# Reading a Helical Binder Against the Monooxygenase YgiN

The target is the quinol monooxygenase YgiN from Actinomycetes, and the chain used here may be one domain of it.

Target sequence: MTYGRLGRFTAQPGGRDELVAVLRRAAEAMHRDPGCLHYVVGTSQEPDAVWVWEAWTDKAAHDASLEPPEVRETIAAAMPLIAGMSDVAELDVVGGKGLPEEHA

The binder is a small protein of 77 residues that folds into three helices.

Starting design: QRRRRRLSPEERERLIREAERMMEIFMEIAAERMRARGYDPEEEGLSEYLLEMTPEEFREFVAYYQLYLRLKREAAQ

This is the structural model for those sequences.
Amino acid sequence: MTYGRLGRFTAQPGGRDELVAVLRRAAEAMHRDPGCLHYVVGTSQEPDAVWVWEAWTDKAAHDASLEPPEVRETIAAAMPLIAGMSDVAELDVVGGKGLPEEHA
Amino acid sequence: QRRRRRLSPEERERLIREAERMMEIFMEIAAERMRARGYDPEEEGLSEYLLEMTPEEFREFVAYYQLYLRLKREAAQ
Repeated sequence: MTYGRLGRFTAQPGGRDELVAVLRRAAEAMHRDPGCLHYVVGTSQEPDAVWVWEAWTDKAAHDASLEPPEVRETIAAAMPLIAGMSDVAELDVVGGKGLPEEHA
Repeated sequence: QRRRRRLSPEERERLIREAERMMEIFMEIAAERMRARGYDPEEEGLSEYLLEMTPEEFREFVAYYQLYLRLKREAAQ
């Protein structure tokens, strides 16, 4: 079952652009993770919010993505920039455009 | 998927304190390693502390930190 995550981070005051830059580096690294289907970073009209939408082949693929040292370094750079976060919504992805198709 | 029941205010506050305690323990272990290498932990930032941790300690600290932030947000609602 495709596993989805939707998270919202509140950046420290004045730190949103830097947080976005760090998270974009994480997204670039995900191009090399075959278990990652989507890793999308976005902003909104809320001035300190940064959103991350993720899709993974399964939850185990997501959990394993934290093991490489370069991913840990990215997380270590991001954490001082975060003032708060909402609960991450974990999703059983039921379908949508841009997902892998099943073929006979 | 199994649902978690909502935490009482008392359970939430207990978990917040536990998360704080665990994070402090990991930070002090990292600080001791810095001092053993000749560095002053008071001059280092959170990123340096995190990178001083073993991979296992890092994962646990991050998990407690995320839990802490989530519970503090819920308590403020």

How does the starting design sit? Its helices 2 and 3 face the target, while helix 1 stays off the interface. From helix 2, Leu46, Leu50 and Leu51 rest on a target helix around Ala76 and Met79, and Ser47 hydrogen-bonds to the backbone of Ala76. From helix 3, Phe58 covers the target's Arg72 and Ile75, while Phe61, Val62 and Tyr65 gather on Met79. Further along, Gln66 and Leu69 reach the target's Met85 and Gly84. At the far end, binder residues Arg70 and Arg73 form salt bridges with the target's Asp87, and the binder's Glu74 sits near that same acid, like charge facing like.

Every verdict on binding below comes from computed interface scores, not from experiments, and the structures are models too. The starting design is the first template. A mutant that ranks higher replaces it; otherwise the template stays.

## 1. Q66H/L69I

Q: Both positions lie on the binder's helix 3. What do a histidine at 66 and an isoleucine at 69 do?

A: The mutant ranks lower, and the template stays. In the template, Gln66 lies against the target's Met85 and Leu69 against Gly84. The mutant's placement is not predicted with confidence, so its new contacts cannot be read. Leucine and isoleucine are equally greasy, so polarity does not explain the result, and the pair cannot be split.

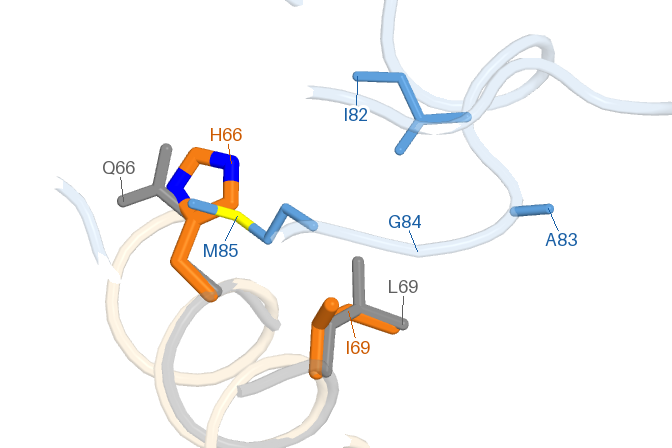
Q66H/L69I laid onto the template's pose, near target residues Ile82, Ala83, Gly84 and Met85, with old side chains gray, new ones orange and the target's residues blue. Only one of the repeated predictions is pictured each time, with dashes for its possible hydrogen bonds; the text goes by what most predictions agree on, which may be fewer bonds.

## 2. F61E/E74R

Q: One replacement puts an acid in mid-helix 3, and the other turns an acid near its end into a base. How does the mutant fare?

A: Predicted affinity falls, and neither change is kept. Phe61 covers the target's Met79 in the template, and a charged glutamate is probably a poor partner for that nonpolar side chain. E74R should ease the like-charge contact with Asp87, yet the pair still loses. The mutant's own pose is uncertain.

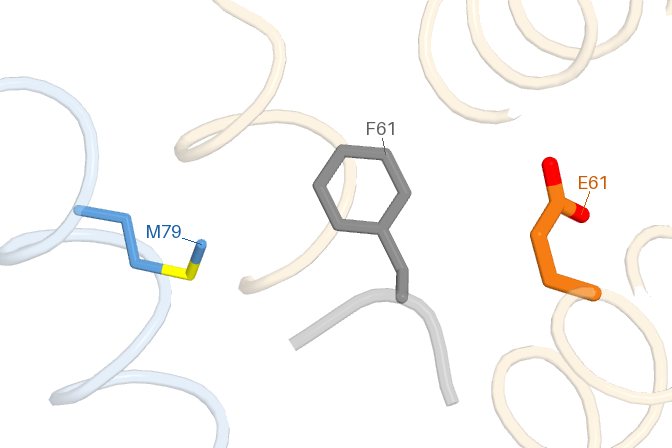
F61E laid onto the template's pose, beside the target's Met79.

## 3. E56R/F58Y

Q: Near the start of helix 3, Glu56 becomes arginine and Phe58 gains a hydroxyl. Does binding change?

A: The mutant is predicted to be damaging, so the template is unchanged. Phe58 rests on the target's Arg72 and Ile75, whereas Glu56 has no steady partner. With no reliable pose for the mutant, the contacts don't show which replacement hurts.

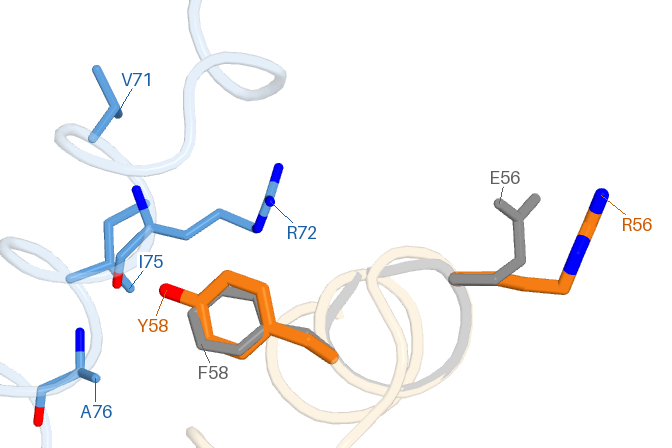
E56R/F58Y laid onto the template's pose, near target residues Val71, Arg72, Ile75 and Ala76.

## 4. Y65E/Q66I

Q: Here two neighbors on helix 3 trade character: an aromatic becomes an acid, and a polar residue becomes greasy. What follows?

A: These replacements are predicted to weaken binding, and the template carries on as before. Tyr65 packs against the target's Met79, and Gln66 against Met85. A likely cost is the charge placed beside Met79, though Q66I may contribute, and the model gives no dependable view of the new interface.

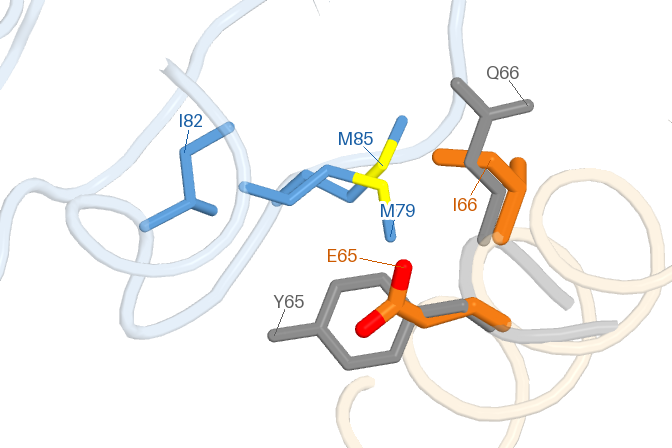
Y65E/Q66I laid onto the template's pose, near target residues Met79, Ile82 and Met85.

## 5. Y65I/R70Y

Q: An aromatic leaves position 65 and another arrives at 70, both on helix 3. Is the exchange even?

A: It is not: the mutant ranks lower and is set aside. Tyr65 loses its ring beside the target's Met79, and Arg70 gives up its salt bridge with Asp87. Losing that charge pair may matter, but the mutant's uncertain pose leaves the two effects tangled.

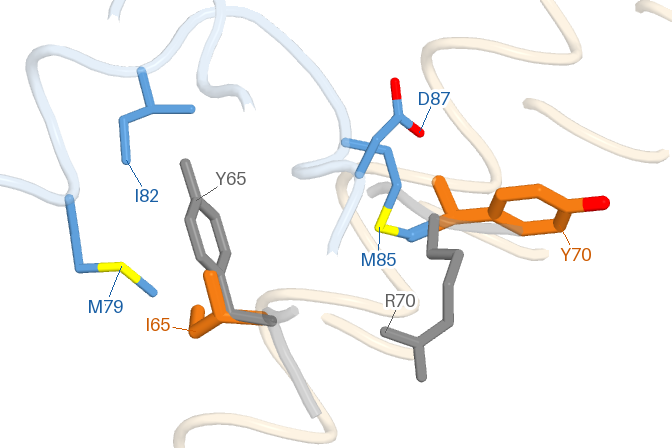
Y65I/R70Y, near target residues Met79, Ile82, Met85 and Asp87.

## 6. S47F/F58D/Y65E

Q: Helix 2 receives a large ring at 47, while helix 3 exchanges two rings for acids at 58 and 65. What is the verdict?

A: Predicted affinity is lower, and the template holds. Ser47 hydrogen-bonds to the backbone of the target's Ala76, something phenylalanine's side chain cannot do. Phe58 and Tyr65 cover Ile75 and Met79, nonpolar residues that acids probably suit badly. No confident structure shows where the mutant settles.

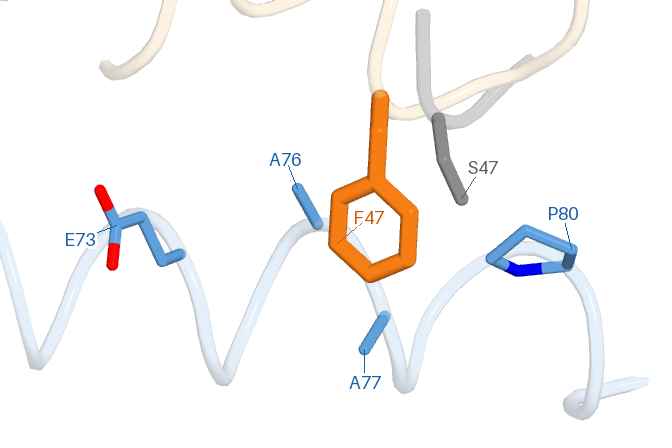
S47F laid onto the template's pose, near target residues Glu73, Ala76, Ala77 and Pro80.

## 7. L50M/F61W/L69K

Q: Three interface positions change together: one on helix 2 and two on helix 3. Can the surface absorb that?

A: The prediction says no; the mutant ranks lower, and none of the three is adopted. Leu50 packs on the target's Ala76 and Met79, Phe61 on Met79, and Leu69 on Gly84. Lysine brings a charge to a greasy position, a plausible cost, but methionine and tryptophan are not cleared of blame. The new arrangement remains unresolved.

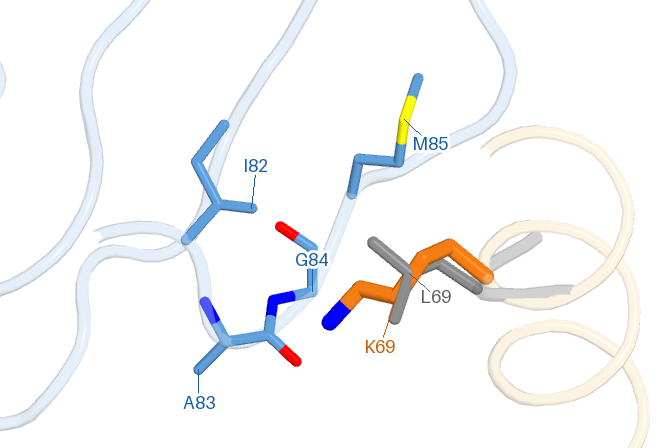
L69K laid onto the template's pose, near target residues Ile82, Ala83, Gly84 and Met85.

## 8. L51V/Y65L

Q: What if Leu51 on helix 2 is trimmed to valine while Tyr65 on helix 3 becomes leucine?

A: Binding is predicted to weaken, so the template is retained. Leu51 touches the target's Glu73 and Ala76, and Tyr65 lies on Met79. Both new side chains are nonpolar but smaller, so lost coverage is a reasonable inference. The mutant's pose is too uncertain to confirm it.

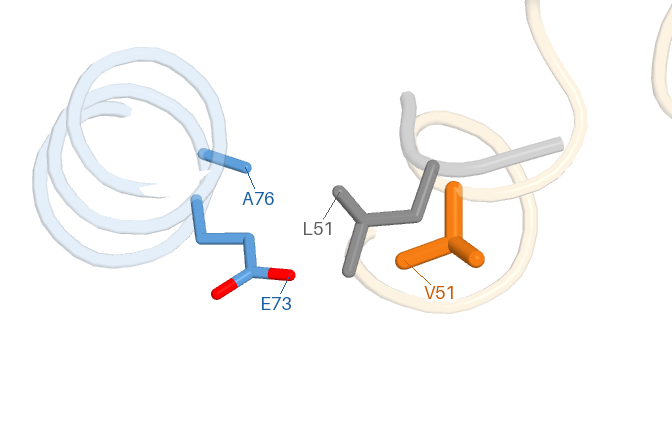
L51V laid onto the template's pose, near target residues Glu73 and Ala76.

## 9. V62Q/Y65F/R70G

Q: On helix 3, valine becomes polar, tyrosine loses its hydroxyl and arginine loses its whole side chain. What happens?

A: The mutant is predicted to be damaging and goes no further. Val62 and Tyr65 both sit on the target's Met79, and Arg70 pairs with Asp87. Glycine cannot keep that salt bridge, which may be part of the loss. The three effects remain inseparable without a trustworthy pose.

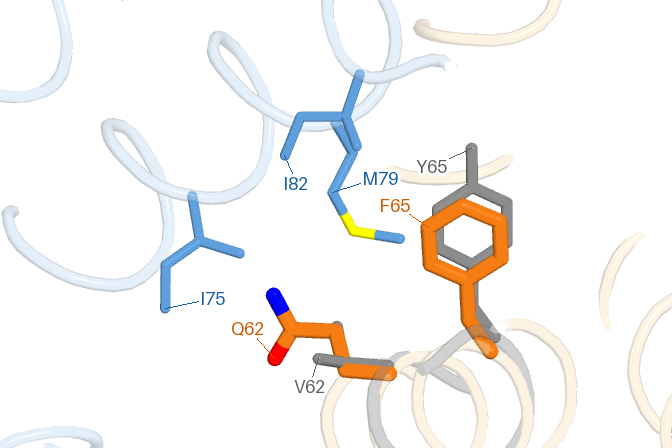
V62Q/Y65F laid onto the template's pose, near target residues Ile75, Met79 and Ile82.

## 10. L50M/F61P

Q: Leu50 on helix 2 becomes the more flexible methionine, and Phe61, inside helix 3, becomes proline. Does the design cope?

A: It ranks lower, leaving the template as it was. Leu50 and Phe61 both meet the target's Met79 in the template, with Leu50 also on Ala76. Proline usually disrupts the middle of a helix, so it is a natural suspect, though L50M comes with it. The model does not settle on a pose.

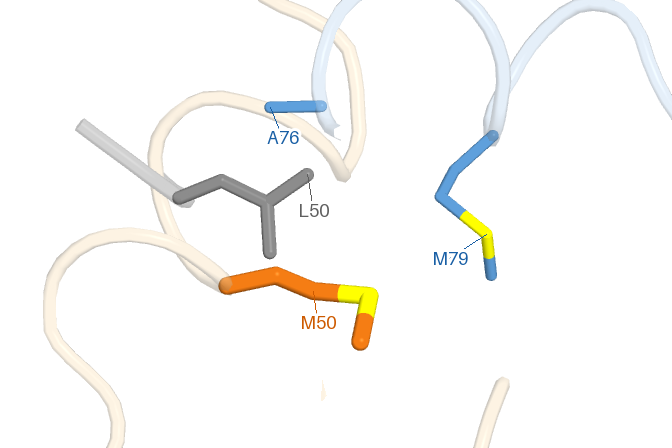
L50M, near target residues Ala76 and Met79.

## 11. P55V/R70I

Q: At the start of helix 3, proline becomes valine; near its end, charged Arg70 becomes isoleucine. What does the pair do?

A: It ranks far higher, and P55V/R70I joins the template. Arg70 gives up its salt bridge with the target's Asp87, and Ile70 packs on Met85 and Val88 instead. Residue 55 moves from Arg72 to Glu67. Elsewhere, Phe58 gains Leu66, and Tyr65 hydrogen-bonds to the backbone of Met79. There are costs: Val62 leaves Met79, while Arg73 loses its hydrogen bond to the backbone of Met85 and now sits near Arg8, a like charge. A nonpolar residue 70 probably suits Met85 and Val88, but the credit belongs to the pair.

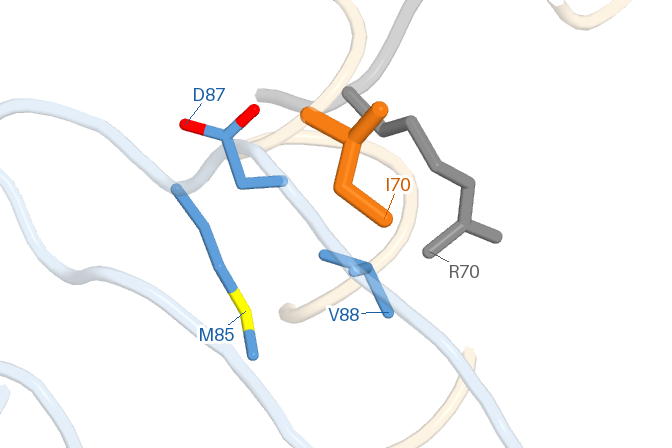
R70I, near target residues Met85, Asp87 and Val88.

## 12. L46V/I70R

Q: On the new template, Leu46 on helix 2 is shortened to valine and arginine returns at position 70. How does this mutant rank?

A: Far lower, so Leu46 and Ile70 both stay. In the template, Leu46 packs on the target's Ala76 and Met79, and Ile70 on Met85 and Val88. Arginine puts a charge back among nonpolar neighbors, which likely hurts, but L46V may share the blame. The mutant's contacts cannot be read with confidence.

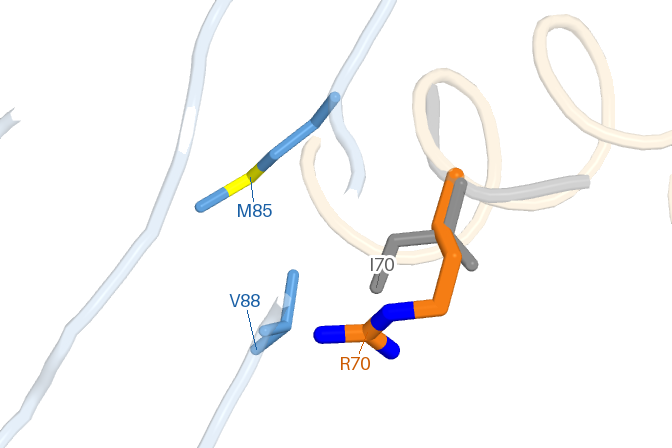
I70R laid onto the template's pose, near target residues Met85 and Val88.

## 13. Q1S/F58Y/R73E

Q: The binder's first residue becomes serine, Phe58 gains a hydroxyl, and Arg73 reverses its charge. What is the combined effect?

A: Predicted affinity rises, and all three replacements enter the template. Glu73 forms a salt bridge with the target's Arg8, where Arg73 had faced a like charge, and it keeps a hydrogen bond to Thr10. Tyr58 hydrogen-bonds to the backbone of Leu66 but no longer packs on Ile75, and Arg59 loses its contact with Leu66. Residue 1 touches nothing steadily, before or after. The charge reversal is the plainest likely reason, though no mutant isolates it.

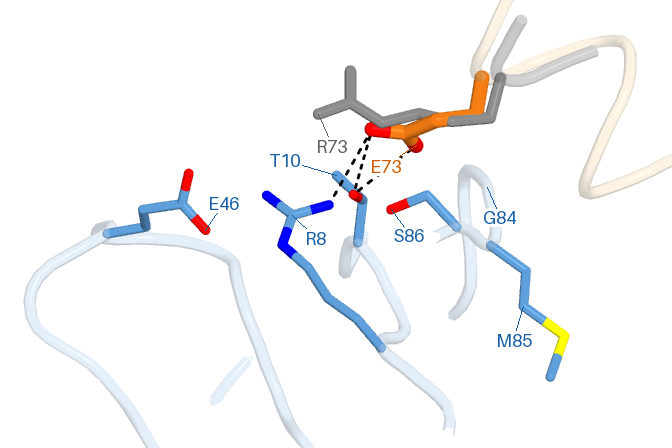
R73E, near target residues Arg8, Thr10, Glu46, Gly84, Met85 and Ser86.

## 14. V62L/Y65W

Q: Two side chains on helix 3 grow, valine to leucine and tyrosine to tryptophan. Is the extra bulk welcome?

A: The pair is predicted to be advantageous, and both replacements are carried forward. Val62 has no steady contact in the current template, but Leu62 reaches the target's Ile75. Trp65 keeps Met79 and adds Ile82, giving up Tyr65's hydrogen bond to the backbone of Met79. Greater nonpolar coverage probably outweighs that lost bond.

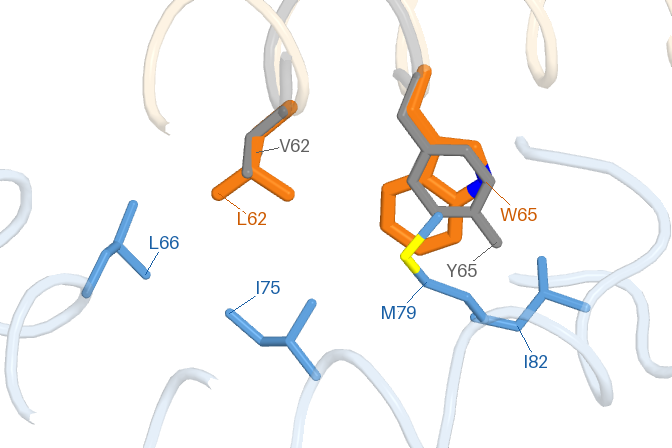
V62L/Y65W, near target residues Leu66, Ile75, Met79 and Ile82.

## 15. L50F/L51G

Q: On helix 2, Leu50 grows into a ring and Leu51 shrinks to glycine. Do the two balance?

A: The mutant ranks lower, and the template keeps both leucines. Phe50 holds its backbone hydrogen bond to the target's Arg72 and adds packing on Arg72 and Met79. Gly51, however, has no side chain to cover Pro69 and Arg72, and Met53 loses its backbone hydrogen bond to Arg72. Those losses probably outweigh the gains.

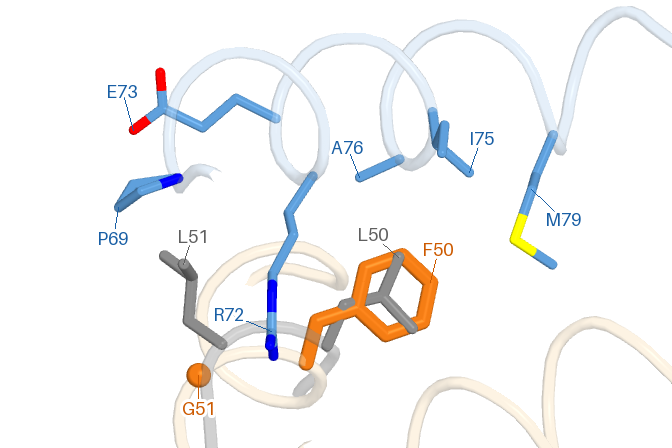
L50F/L51G, near target residues Pro69, Arg72, Glu73, Ile75, Ala76 and Met79.

## 16. L46F/L50F

Q: Now Leu51 stays, and both Leu46 and Leu50 become phenylalanine. Does added ring surface on helix 2 help?

A: Binding is predicted to weaken, and the template stands. Phe46 still packs on the target's Ala76 and Met79, while Phe50 spreads over Arg72, Ile75, Ala76 and Met79. Yet Leu51 loses Arg72, and Met53 again loses its backbone hydrogen bond there. The larger rings may disturb their neighbors' contacts.

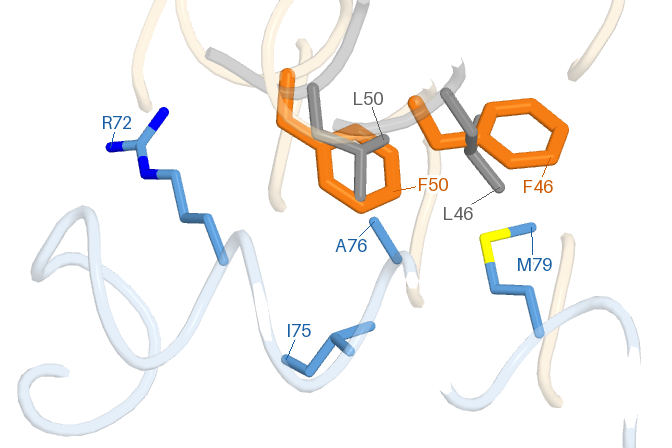
L46F/L50F, near target residues Arg72, Ile75, Ala76 and Met79.

## What this target wants from a binder

The overall best is the template that stands after V62L/Y65W. It carries Q1S, P55V, F58Y, V62L, Y65W, R70I and R73E, and it ranks far higher than the starting design.

Final design: SRRRRRLSPEERERLIREAERMMEIFMEIAAERMRARGYDPEEEGLSEYLLEMTVEEYREFLAYWQLYLILKEEAAQ

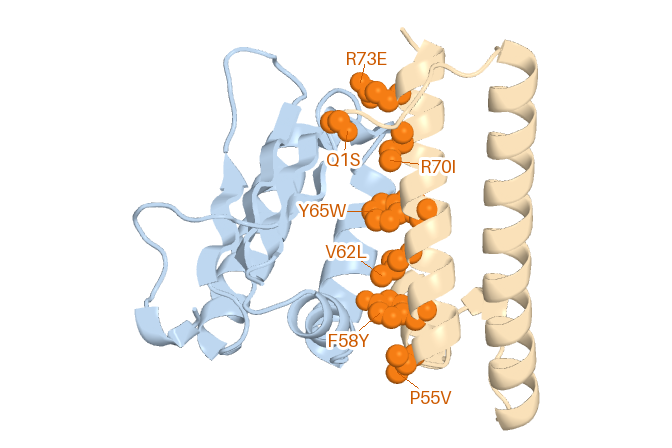
The whole final complex, with the target pale blue, the binder pale orange and the side chains that differ from the start shown as orange spheres.

On helix 2, the predictions favor leucine at 46, 50 and 51, against the target's Pro69, Arg72, Ala76 and Met79. Every substitute tried there ranks lower, larger or smaller, though always alongside another change. New contacts at one residue do not guarantee a gain if its neighbors lose theirs.

On helix 3, the middle wants broad nonpolar cover over Ile75, Met79 and Ile82: Phe61, Leu62 and Trp65 supply it. Acids at 61 and 65 appear only in losing mutants, as does proline at 61. Tyrosine at 58 reaches the backbone of Leu66 in the final design, but F58Y also occurs in a losing pair, so its value may depend on its surroundings.

Toward the end of helix 3, Gln66, Leu69 and Ile70 meet Met85. The predictions favor isoleucine over arginine at 70, despite the lost salt bridge with Asp87, although other edits accompany both tests. At 73, an acid suits the target's Arg8 better than a base does, by inference from a triple mutant. The broad advice is to match nonpolar with nonpolar, pair opposite charges, and treat any lesson from combined replacements as provisional.